User: The target is a nuclear transport factor 2 family protein from Bacillales, possibly one domain of it: MENITDSFHWSIIGKKSIQGKEKFVENLKQMKNSKVTELNIRNIITHGNTGSVNGTIILGNKKSYAFCDVYNFTSASKKSKIKELTSYVIEIS

The starting nanobody, numbered sequentially like the target, is: DVQLVESGGGLVQAGGSLRLSCAASGFTFSSYAMYWGRQAPGKGREWVSGIDDDGSIKAYASSVKGRFTISRDNAKNTLYLQMNNLKPEDTALYYCVKGGGGFLYLVPGFNHHHYWGQGTQVTVSS

A model of the two together, with the target as the first chain:
Amino acid sequence: MENITDSFHWSIIGKKSIQGKEKFVENLKQMKNSKVTELNIRNIITHGNTGSVNGTIILGNKKSYAFCDVYNFTSASKKSKIKELTSYVIEIS
Amino acid sequence: DVQLVESGGGLVQAGGSLRLSCAASGFTFSSYAMYWGRQAPGKGREWVSGIDDDGSIKAYASSVKGRFTISRDNAKNTLYLQMNNLKPEDTALYYCVKGGGGFLYLVPGFNHHHYWGQGTQVTVSS
């Protein structure tokens, strides 16, 4: 994961908080193994060192989640890395 | 040295189809999520579609869902975008983007942190 910082922090609001690149990668692998089948992106908004994406995630068991992710970057440059991710996830089915 | 070379653009009538290709080199293609973006005249860059490293998860902007299909051939290091039922508003320079890892949902890195191709022009006439 070359586009995130070594000290990367992931907050899943109301659920858990994950510190560091290695634990982040482990959690992404687990999410992929939980049979996400579809990702629908509604909006992508960027301004300066901040970005946000919202949309829906659909699992193989037909459960679906609305999400909003807020990203903080080290800079606005092409070589910037993501230093922080804040996720708001709500089951909708 | 990451290189991304798009092809397959052209002029097409509304309702028509085009298939875009992106040839990738300089990195392990099969280890990375890939994206298509576009930029229309007078507008900012727009994310169009994404696909994870093994192709198992695909994502689409709402404006193209149901009309565009992303795919990849990891043996050929090539990303594709099948565009059907094209509309004049699809007119844009289309470019592929290398993700920062194998998982699709690092989408905002798309706008701040990337290796971009030079693009291929798609023009849809009414």
């Amino acid at each position: 994961m070359e586009n995130i910082t070594d000290s990367f922090h992931w907050s899943i609001i109301g659920k858990k908080s994950i510190q560091g690149k290695e634990k982040f990668v482990e959690n992404l692998k687990q999410m992929k193994n939980s049979k996400v089948t579809e990702l629908n992106i509604r909006n992508i908004i960027t301004h300066g060192n901040t970005g946000s994406v919202n949309g829906t995630i659909i699992l193989g068991n037909k459960k679906s989640y609305a999400f909003c992710d807020v990203y903080n970057f080290t800079s606005a440059s092409k070589k910037s890395k993501i230093k922080e991710l804040t996720s708001y996830v709500i089951e909708i089915s | 040295d990451v290189q991304l070379v798009e092809s397959g653009g052209g002029l097409v009538q509304a309702g028509g189809s085009l298939r875009l290709s992106c040839a990738a080199s300089g990195f392990t293609f099969s280890s990375y999520a890939m994206y298509w973006g576009r930029q229309a005249p007078g507008k900012g860059r727009e994310w169009v579609s994404g696909i994870d490293d093994d192709g198992s998860i695909k994502a689409y902007a709402s404006s193209v869902k149901g009309r565009f299909t992303i795919s990849r051939d990891n043996a050929k290091n090539t990303l594709y975008l099948q565009m059907n039922n094209l509309k004049p508003e699809d007119t844009a320079l289309y470019y592929c983007v290398k993700g920062g890892g194998g998982f699709l949902y690092l989408v905002p890195g798309f706008n701040h942190h990337h290796y971009w191709g030079q693009g291929t022009q798609v023009t849809v006439s009414s």

Advisor: All structures and changes in binding here are predicted by computation, and none is measured.

User: The first variant makes three substitutions in the binder's CDR3: G100D, Y105R and H112R. G100 shares a backbone hydrogen bond with the target's E2, Y105 rests against L28, and H112 against F73. What happens?

Advisor: This variant is expected to be a stronger binder than the start, and it becomes the current lead. D100 hydrogen-bonds to the backbone of the target's E2 and N3, despite lying near E2's negative charge. R105 forms a salt bridge with D69. R112 keeps the F73 contact, leans on K78, and hydrogen-bonds to S80 and the S77 backbone. Elsewhere, the binder's K58 pairs backbones with T37, and its Y60 settles against E38. The added polar contacts probably help, though no single substitution can take the credit.

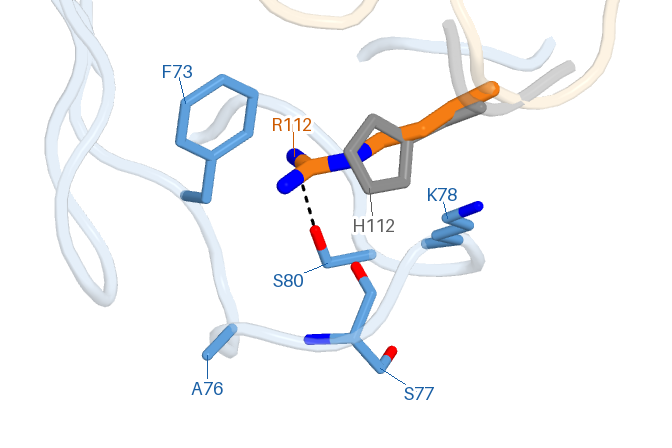
H112R beside target F73, S77, K78 and S80, with the old binder laid onto the new pose, the old side chain in gray, the new in orange and target residues in blue. Here and below, any dashes link polar atoms that lie close in one sampled model; the text counts only contacts that most of the models share.

User: What about S56G with F103H? In the current lead, S56 in CDR2 grazes the target's V36 and T37, while F103 in CDR3 lies against M1, F24 and L28.

Advisor: Predicted binding is about the same, so the lead stays. G56 remains peripheral, and H103 keeps only L28. The binder's R105 loses its salt bridge, while its L106, V107 and P108 pick up the target's L39, F73 and I44, respectively. Those gains may offset the losses.

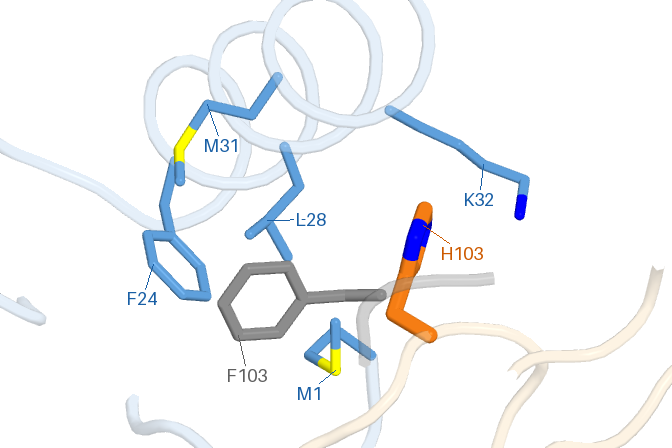
F103H with target M1, F24, L28, M31 and K32.

User: And S56W alone, replacing that lightly touching serine with a large ring?

Advisor: The expected result is a weaker binder. W56 brushes the target's K32, K35, V36 and T37 without settling against any. The ring may find no pocket to bury itself in, but the contacts don't clearly explain the drop.

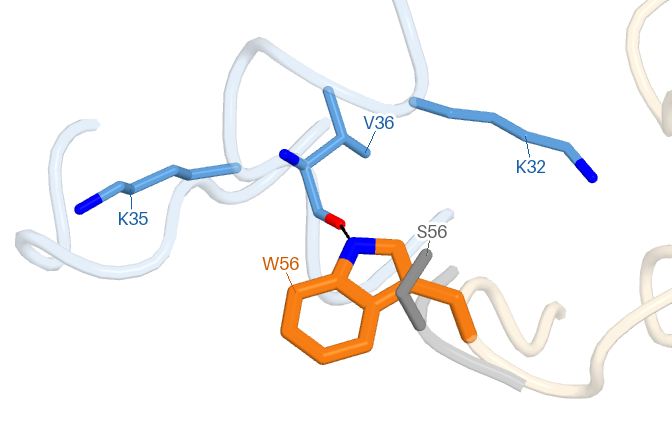
S56W with target K32, K35 and V36.

User: Next door in CDR2, I57 sits against the target's V36. How does I57Y fare?

Advisor: It is expected to be a weaker binder than the current lead. Y57 keeps V36 and reaches L39, but the binder's K58 loses its backbone bond to T37, and Y60 leaves E38. The ring probably disturbs the way this segment lies along the target's strand, costing more than the extra packing returns.

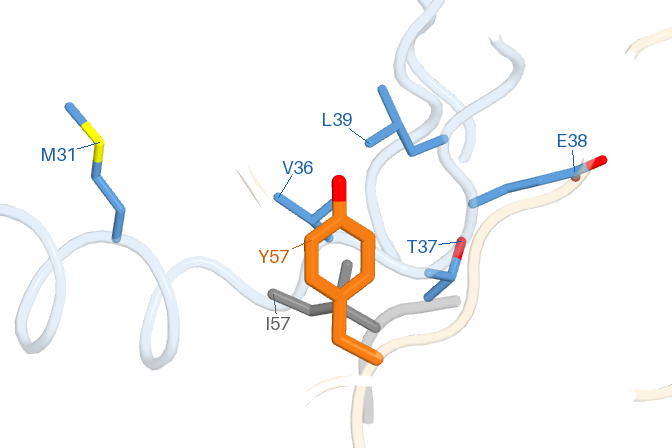
I57Y with target M31, V36, T37, E38 and L39.

User: Take F103W, V107R and G109P in CDR3. F103 contacts the target's M1, F24 and L28, V107 skims Y71, and G109 has no lasting contact.

Advisor: Together they are predicted to give a weaker binder. W103 lies on L28 and M31, R107 packs against F67 and forms a salt bridge with D69, and P109 just reaches I44. The binder's H113 gains a bond to the S77 backbone, but K58, Y60 and R112 lose their respective contacts with T37, E38 and K78. Those losses seem to outweigh the new salt bridge.

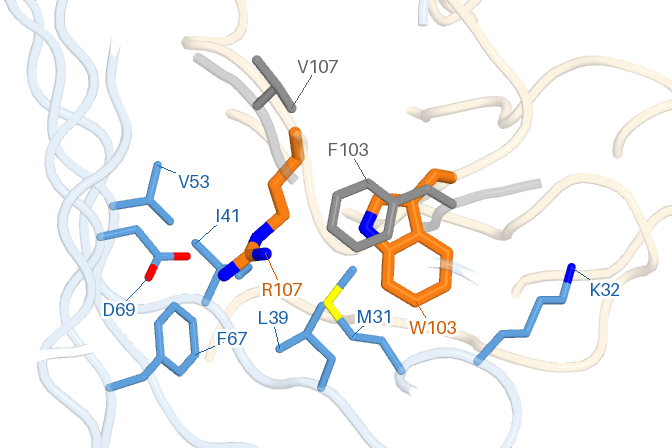
F103W and V107R with target M31, K32, L39, F67 and D69.

User: How about S56L, K58Y and H114Y? S56 is at the fringe near the target's V36 and T37, K58 pairs its backbone with T37 and L39, and H114 in CDR3 touches nothing consistently.

Advisor: Expect a much weaker binder, with no reliable predicted arrangement of the complex. That leaves no new contacts to interpret. Disturbed backbone pairing around position 58 is one possibility, but the three substitutions cannot be separated.

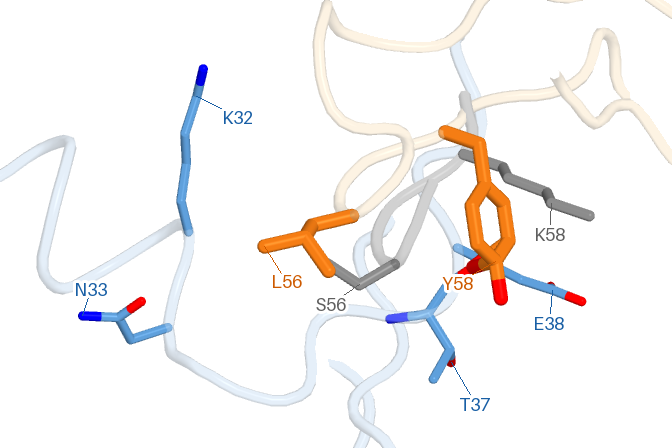
K58Y and S56L with target K32, N33, T37 and E38.

User: In CDR3, G101 and L104 make only glancing contact with the target's M1 and L39, respectively. What do G101H and L104F do?

Advisor: The variant is expected to be neither a stronger nor a weaker binder, and the lead is kept. H101 still only grazes M1, while F104 packs against L39. There appears to be room for both rings, with little to gain from filling it.

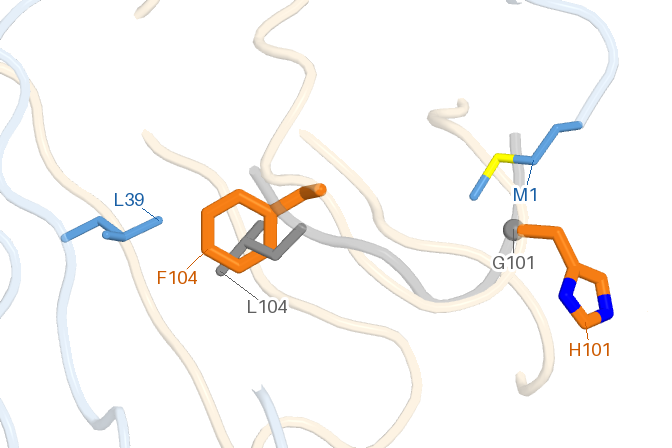
L104F and G101H with target L39 and M1.

User: Suppose D53L is paired with L104K. D53 in CDR2 has a salt bridge with the target's K32, and L104 lightly touches L39.

Advisor: That pair is expected to make a much weaker binder, and its position on the target becomes uncertain. Leucine cannot form the salt bridge, and lysine brings a charge to a position near hydrophobic L39. Either could be responsible.

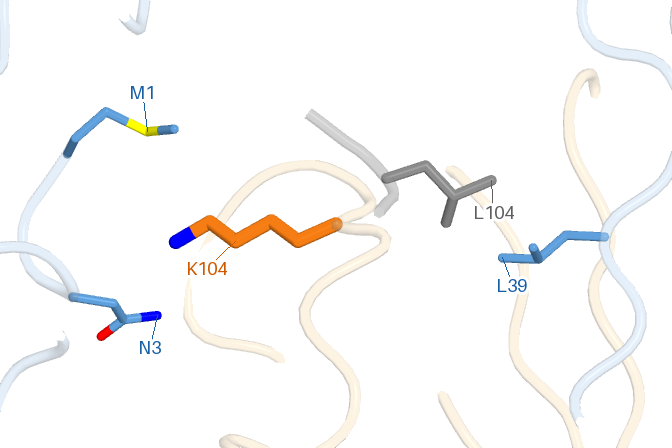
L104K with target M1, N3 and L39.

User: And F103E with L104T? The phenylalanine covers the target's M1, F24 and L28, and the leucine brushes L39.

Advisor: A weaker binder is predicted, in a shifted pose. E103 hardly reaches L28, while T104 contacts F24 and L85 and hydrogen-bonds to Y71. The binder's P108 comes away from V53 and Y71. A carboxylate is probably a poor match for the hydrophobic face of the target's helix, though the threonine may contribute too.

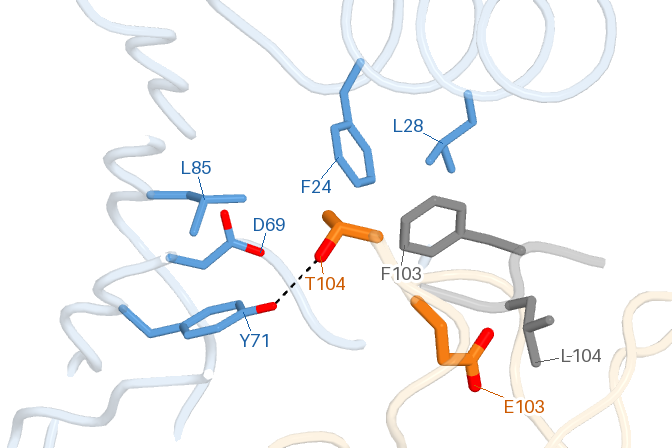
L104T and F103E with target F24, L28, Y71 and L85, the old binder laid onto the new pose.

User: What of D52W and H113W? D52 in CDR2 also forms a salt bridge with the target's K32. H113 in CDR3 touches K79 and hydrogen-bonds to the S80 backbone.

Advisor: Against the current lead, this is expected to be a weaker binder. W52 packs against M31 and K32, and W113 touches N3 while keeping the S80 bond. The binder's K58 and Y60 lose their hold on T37 and E38. The added packing apparently cannot replace these contacts and the salt bridge.

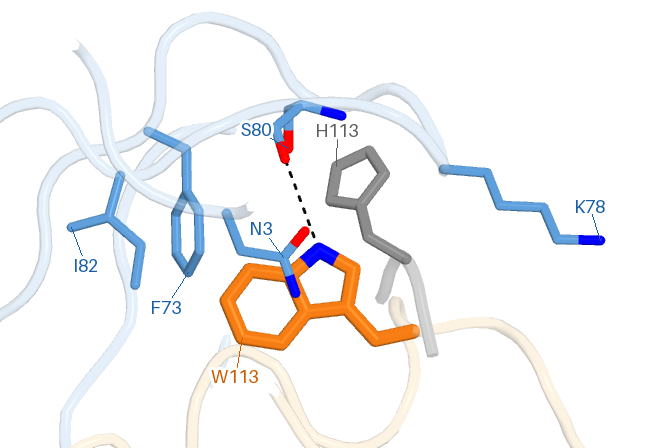
H113W with target N3, F73, K78, S80 and I82, the old binder laid onto the new pose.

User: Consider D54F, I57L and V107W. D54 is another CDR2 salt-bridge partner of the target's K32, I57 rests on V36, and V107 grazes Y71.

Advisor: The prediction is for a weaker binder. F54 only skims K32, L57 contacts V36 and E38, and W107 sits loosely near N3, I44, V53 and Y71. The binder's L106 gains L39 and F67, but K58 loses its bond to T37 and R105 its salt bridge with D69. Trading specific polar pairings for mostly loose hydrophobic contact is the likely cost.

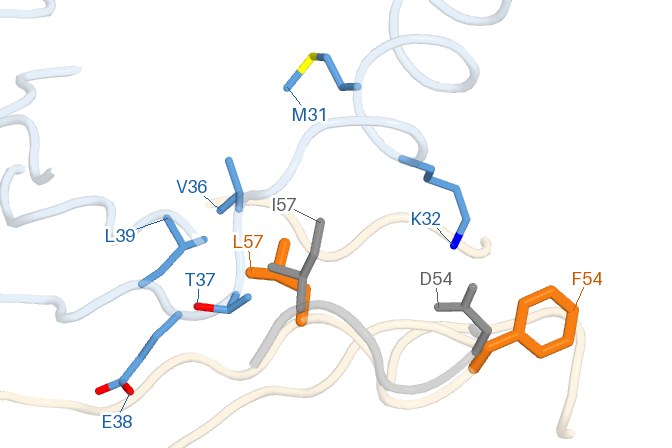
I57L and D54F with target K32, V36, T37, E38 and L39.

User: G109 in CDR3 has no steady partner on the target. What does G109A do by itself?

Advisor: It is expected to yield a stronger binder, and this variant becomes the current lead. A109 has no steady partner either, so contacts don't explain the gain. Alanine restricts the backbone more than glycine and may help hold the loop in a suitable shape.

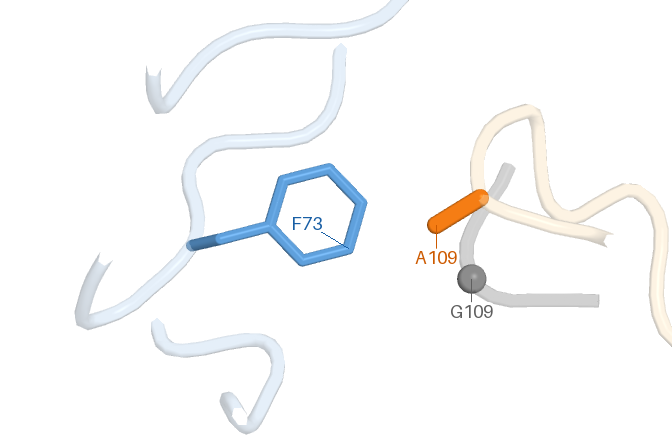
G109A with target F73.

User: On that lead, the binder's L106 just touches the target's Y71. What about L106Y?

Advisor: This one is expected to be a weaker binder. Y106 packs against I4 and I82, while the binder's I57 gains L39 and R112 bonds to the S75 backbone. These additions don't account for the decline. A rigid ring may simply fit this spot less well than an aliphatic chain.

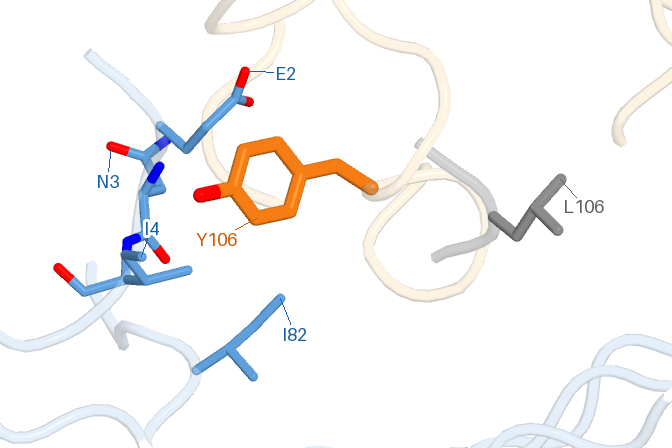
L106Y with target E2, N3, I4 and I82, the old binder laid onto the new pose.

User: How do I57T and P108G fare together? I57 lies on the target's V36, and P108 in CDR3 on V53 and Y71.

Advisor: They are expected to produce a much stronger binder, which becomes the current lead. T57 packs against V36 and T37 and hydrogen-bonds to the V36 backbone. The backbones of G108 and V107 both hydrogen-bond to Y71, L106 now packs against Y71, and A109 meets I82. Threonine keeps isoleucine's branched shape while adding a hydroxyl. Glycine has the backbone NH that proline lacks, and may let the loop settle closer to the target's sheet. How the gain divides between them is unknown.

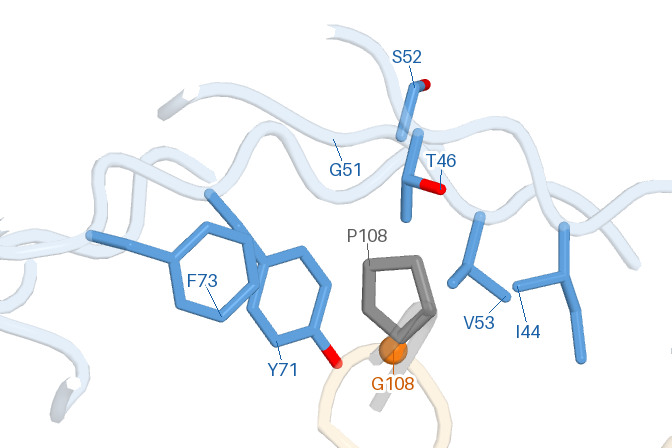
P108G with target I44, V53, Y71 and F73.

User: Take L106T, G108Y and R112Y. L106 now nestles against the target's F24, Y71 and I82, and G108 bonds to Y71. R112 lies on F73 and K78 and hydrogen-bonds to S80 and the backbone of S75 and S77.

Advisor: The variant is expected to be a much weaker binder, with no dependable pose. Threonine offers less hydrophobic surface, tyrosine at 108 may crowd the loop, and tyrosine at 112 cannot reproduce arginine's spread of hydrogen bonds. Any of these could matter.

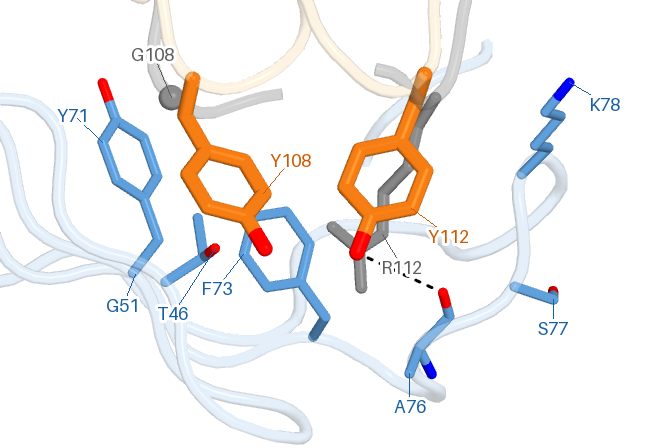
R112Y and G108Y with target Y71, F73, S77 and K78.

User: And A59D, N111E and R112N? A59 in CDR2 sits on the target's L39, N111 in CDR3 grazes K78, and R112 holds F73 and the loop from S75 to S80.

Advisor: Again a much weaker binder is expected, and the complex cannot be placed with confidence. Aspartate would put a charge against hydrophobic L39, and asparagine lacks arginine's reach. Both are plausible causes, and the part played by N111E is unclear.

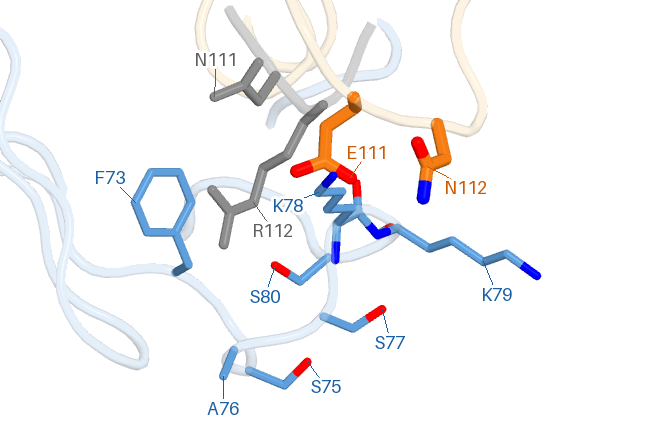
R112N and N111E with target F73, S75, S77, K78 and S80, the variant laid onto the earlier design's pose.

User: What happens with D100F, L106F and H113P? D100 lies along the target's M1, E2 and N3, bonding to the backbone of the latter two. L106 contacts F24, Y71 and I82, and H113 hydrogen-bonds to N3.

Advisor: These are predicted to make a much weaker binder, and the pose moves. F100 packs against N3, I4, F24 and I82, F106 moves to W10, L28 and L85, and P113 only brushes K78. Despite some new packing by the binder's R105 and V107, K58 and Y60 lose backbone bonds to T37 and L39. The rings may find hydrophobic partners at the price of pulling the binder off that strand.

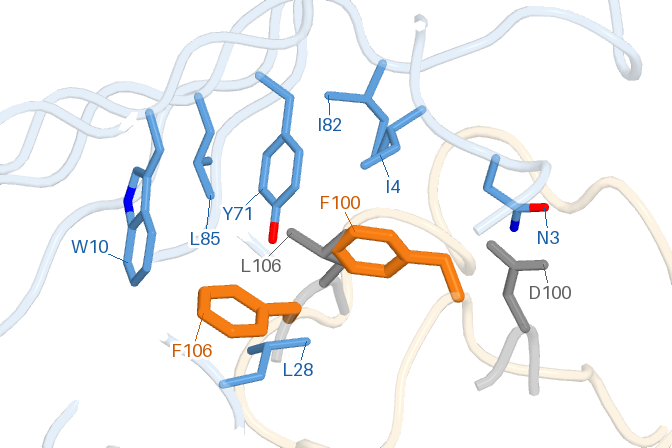
D100F and L106F with target N3, I4, W10, L28, I82 and L85.

User: What about S56M, D100G and L106M? S56 skims the target's K32, V36 and T37. D100 bonds to the backbone of E2 and N3, close to E2's like charge, and L106 packs against F24, Y71 and I82.

Advisor: Expected binding is essentially unchanged, so the lead stands. M56 stays peripheral, G100 regains its backbone bond to E2, and M106 spreads over M1, I4, F8, F24 and I82. The binder's Y32 and K98 recover a hydrogen bond and a salt bridge with E2, while F103 leaves K29 and R105 leaves L28. The target's N-terminus seems able to be held either way, and flexible methionine appears to fit at 106.

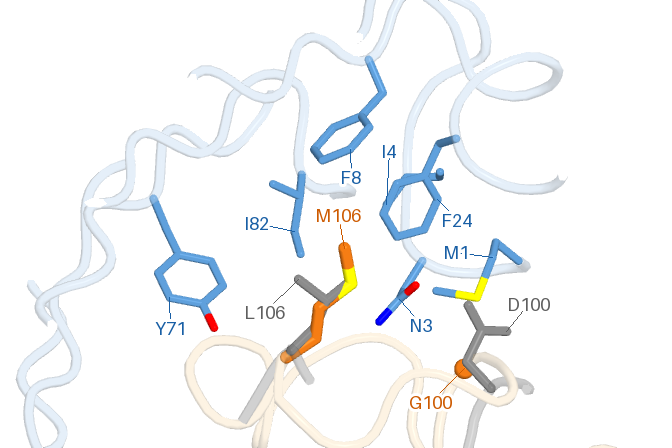
L106M and D100G with target M1, N3, I4, F8, F24 and I82.

User: Which design is best overall?

Advisor: The current lead, carrying I57T, G100D, Y105R, P108G, G109A and H112R. It has a confidently modelled interface and is expected to be a much stronger binder than the start. Its sequence is: DVQLVESGGGLVQAGGSLRLSCAASGFTFSSYAMYWGRQAPGKGREWVSGIDDDGSTKAYASSVKGRFTISRDNAKNTLYLQMNNLKPEDTALYYCVKGDGGFLRLVGAFNRHHYWGQGTQVTVSS

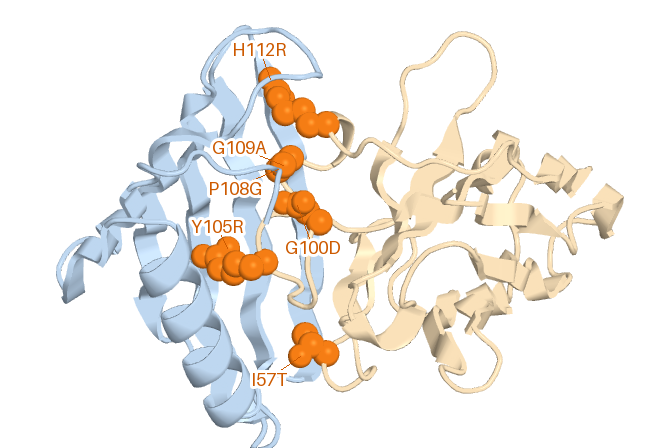
The whole final complex, with the target in pale blue, the binder in pale orange and side chains that differ from the start as orange spheres.

User: What does this target want from a binder?

Advisor: The predictions favor backbone pairing with the target's strand from T37 to I41, supplied by the binder's K58, Y60 and S62. Beside it, they favor a small hydroxyl-bearing residue at 57 and alanine at 59. Framework W47 covers I41 and I44, and K65 pairs with E38. Aspartates at 52, 53 and 54 meet the target's K32.

In CDR3, they favor a ring such as phenylalanine at 103 against the helix, arginine at 105 near D69, and leucine or methionine at 106 against F24 and I82. Glycine at 108 and alanine at 109 suit the loop near Y71, and arginine at 112 spans F73 and the following loop. Position 100 appears to accept aspartate or glycine.

They argue against tryptophan at 56 and tyrosine at 57 or 106. Less certainly, since these substitutions come in groups, they disfavor replacing R112 or the CDR2 aspartates, and adding charge at 59, 103 or 104. Above all, they disfavor extra bulk that comes at the expense of pairing with the target's strand.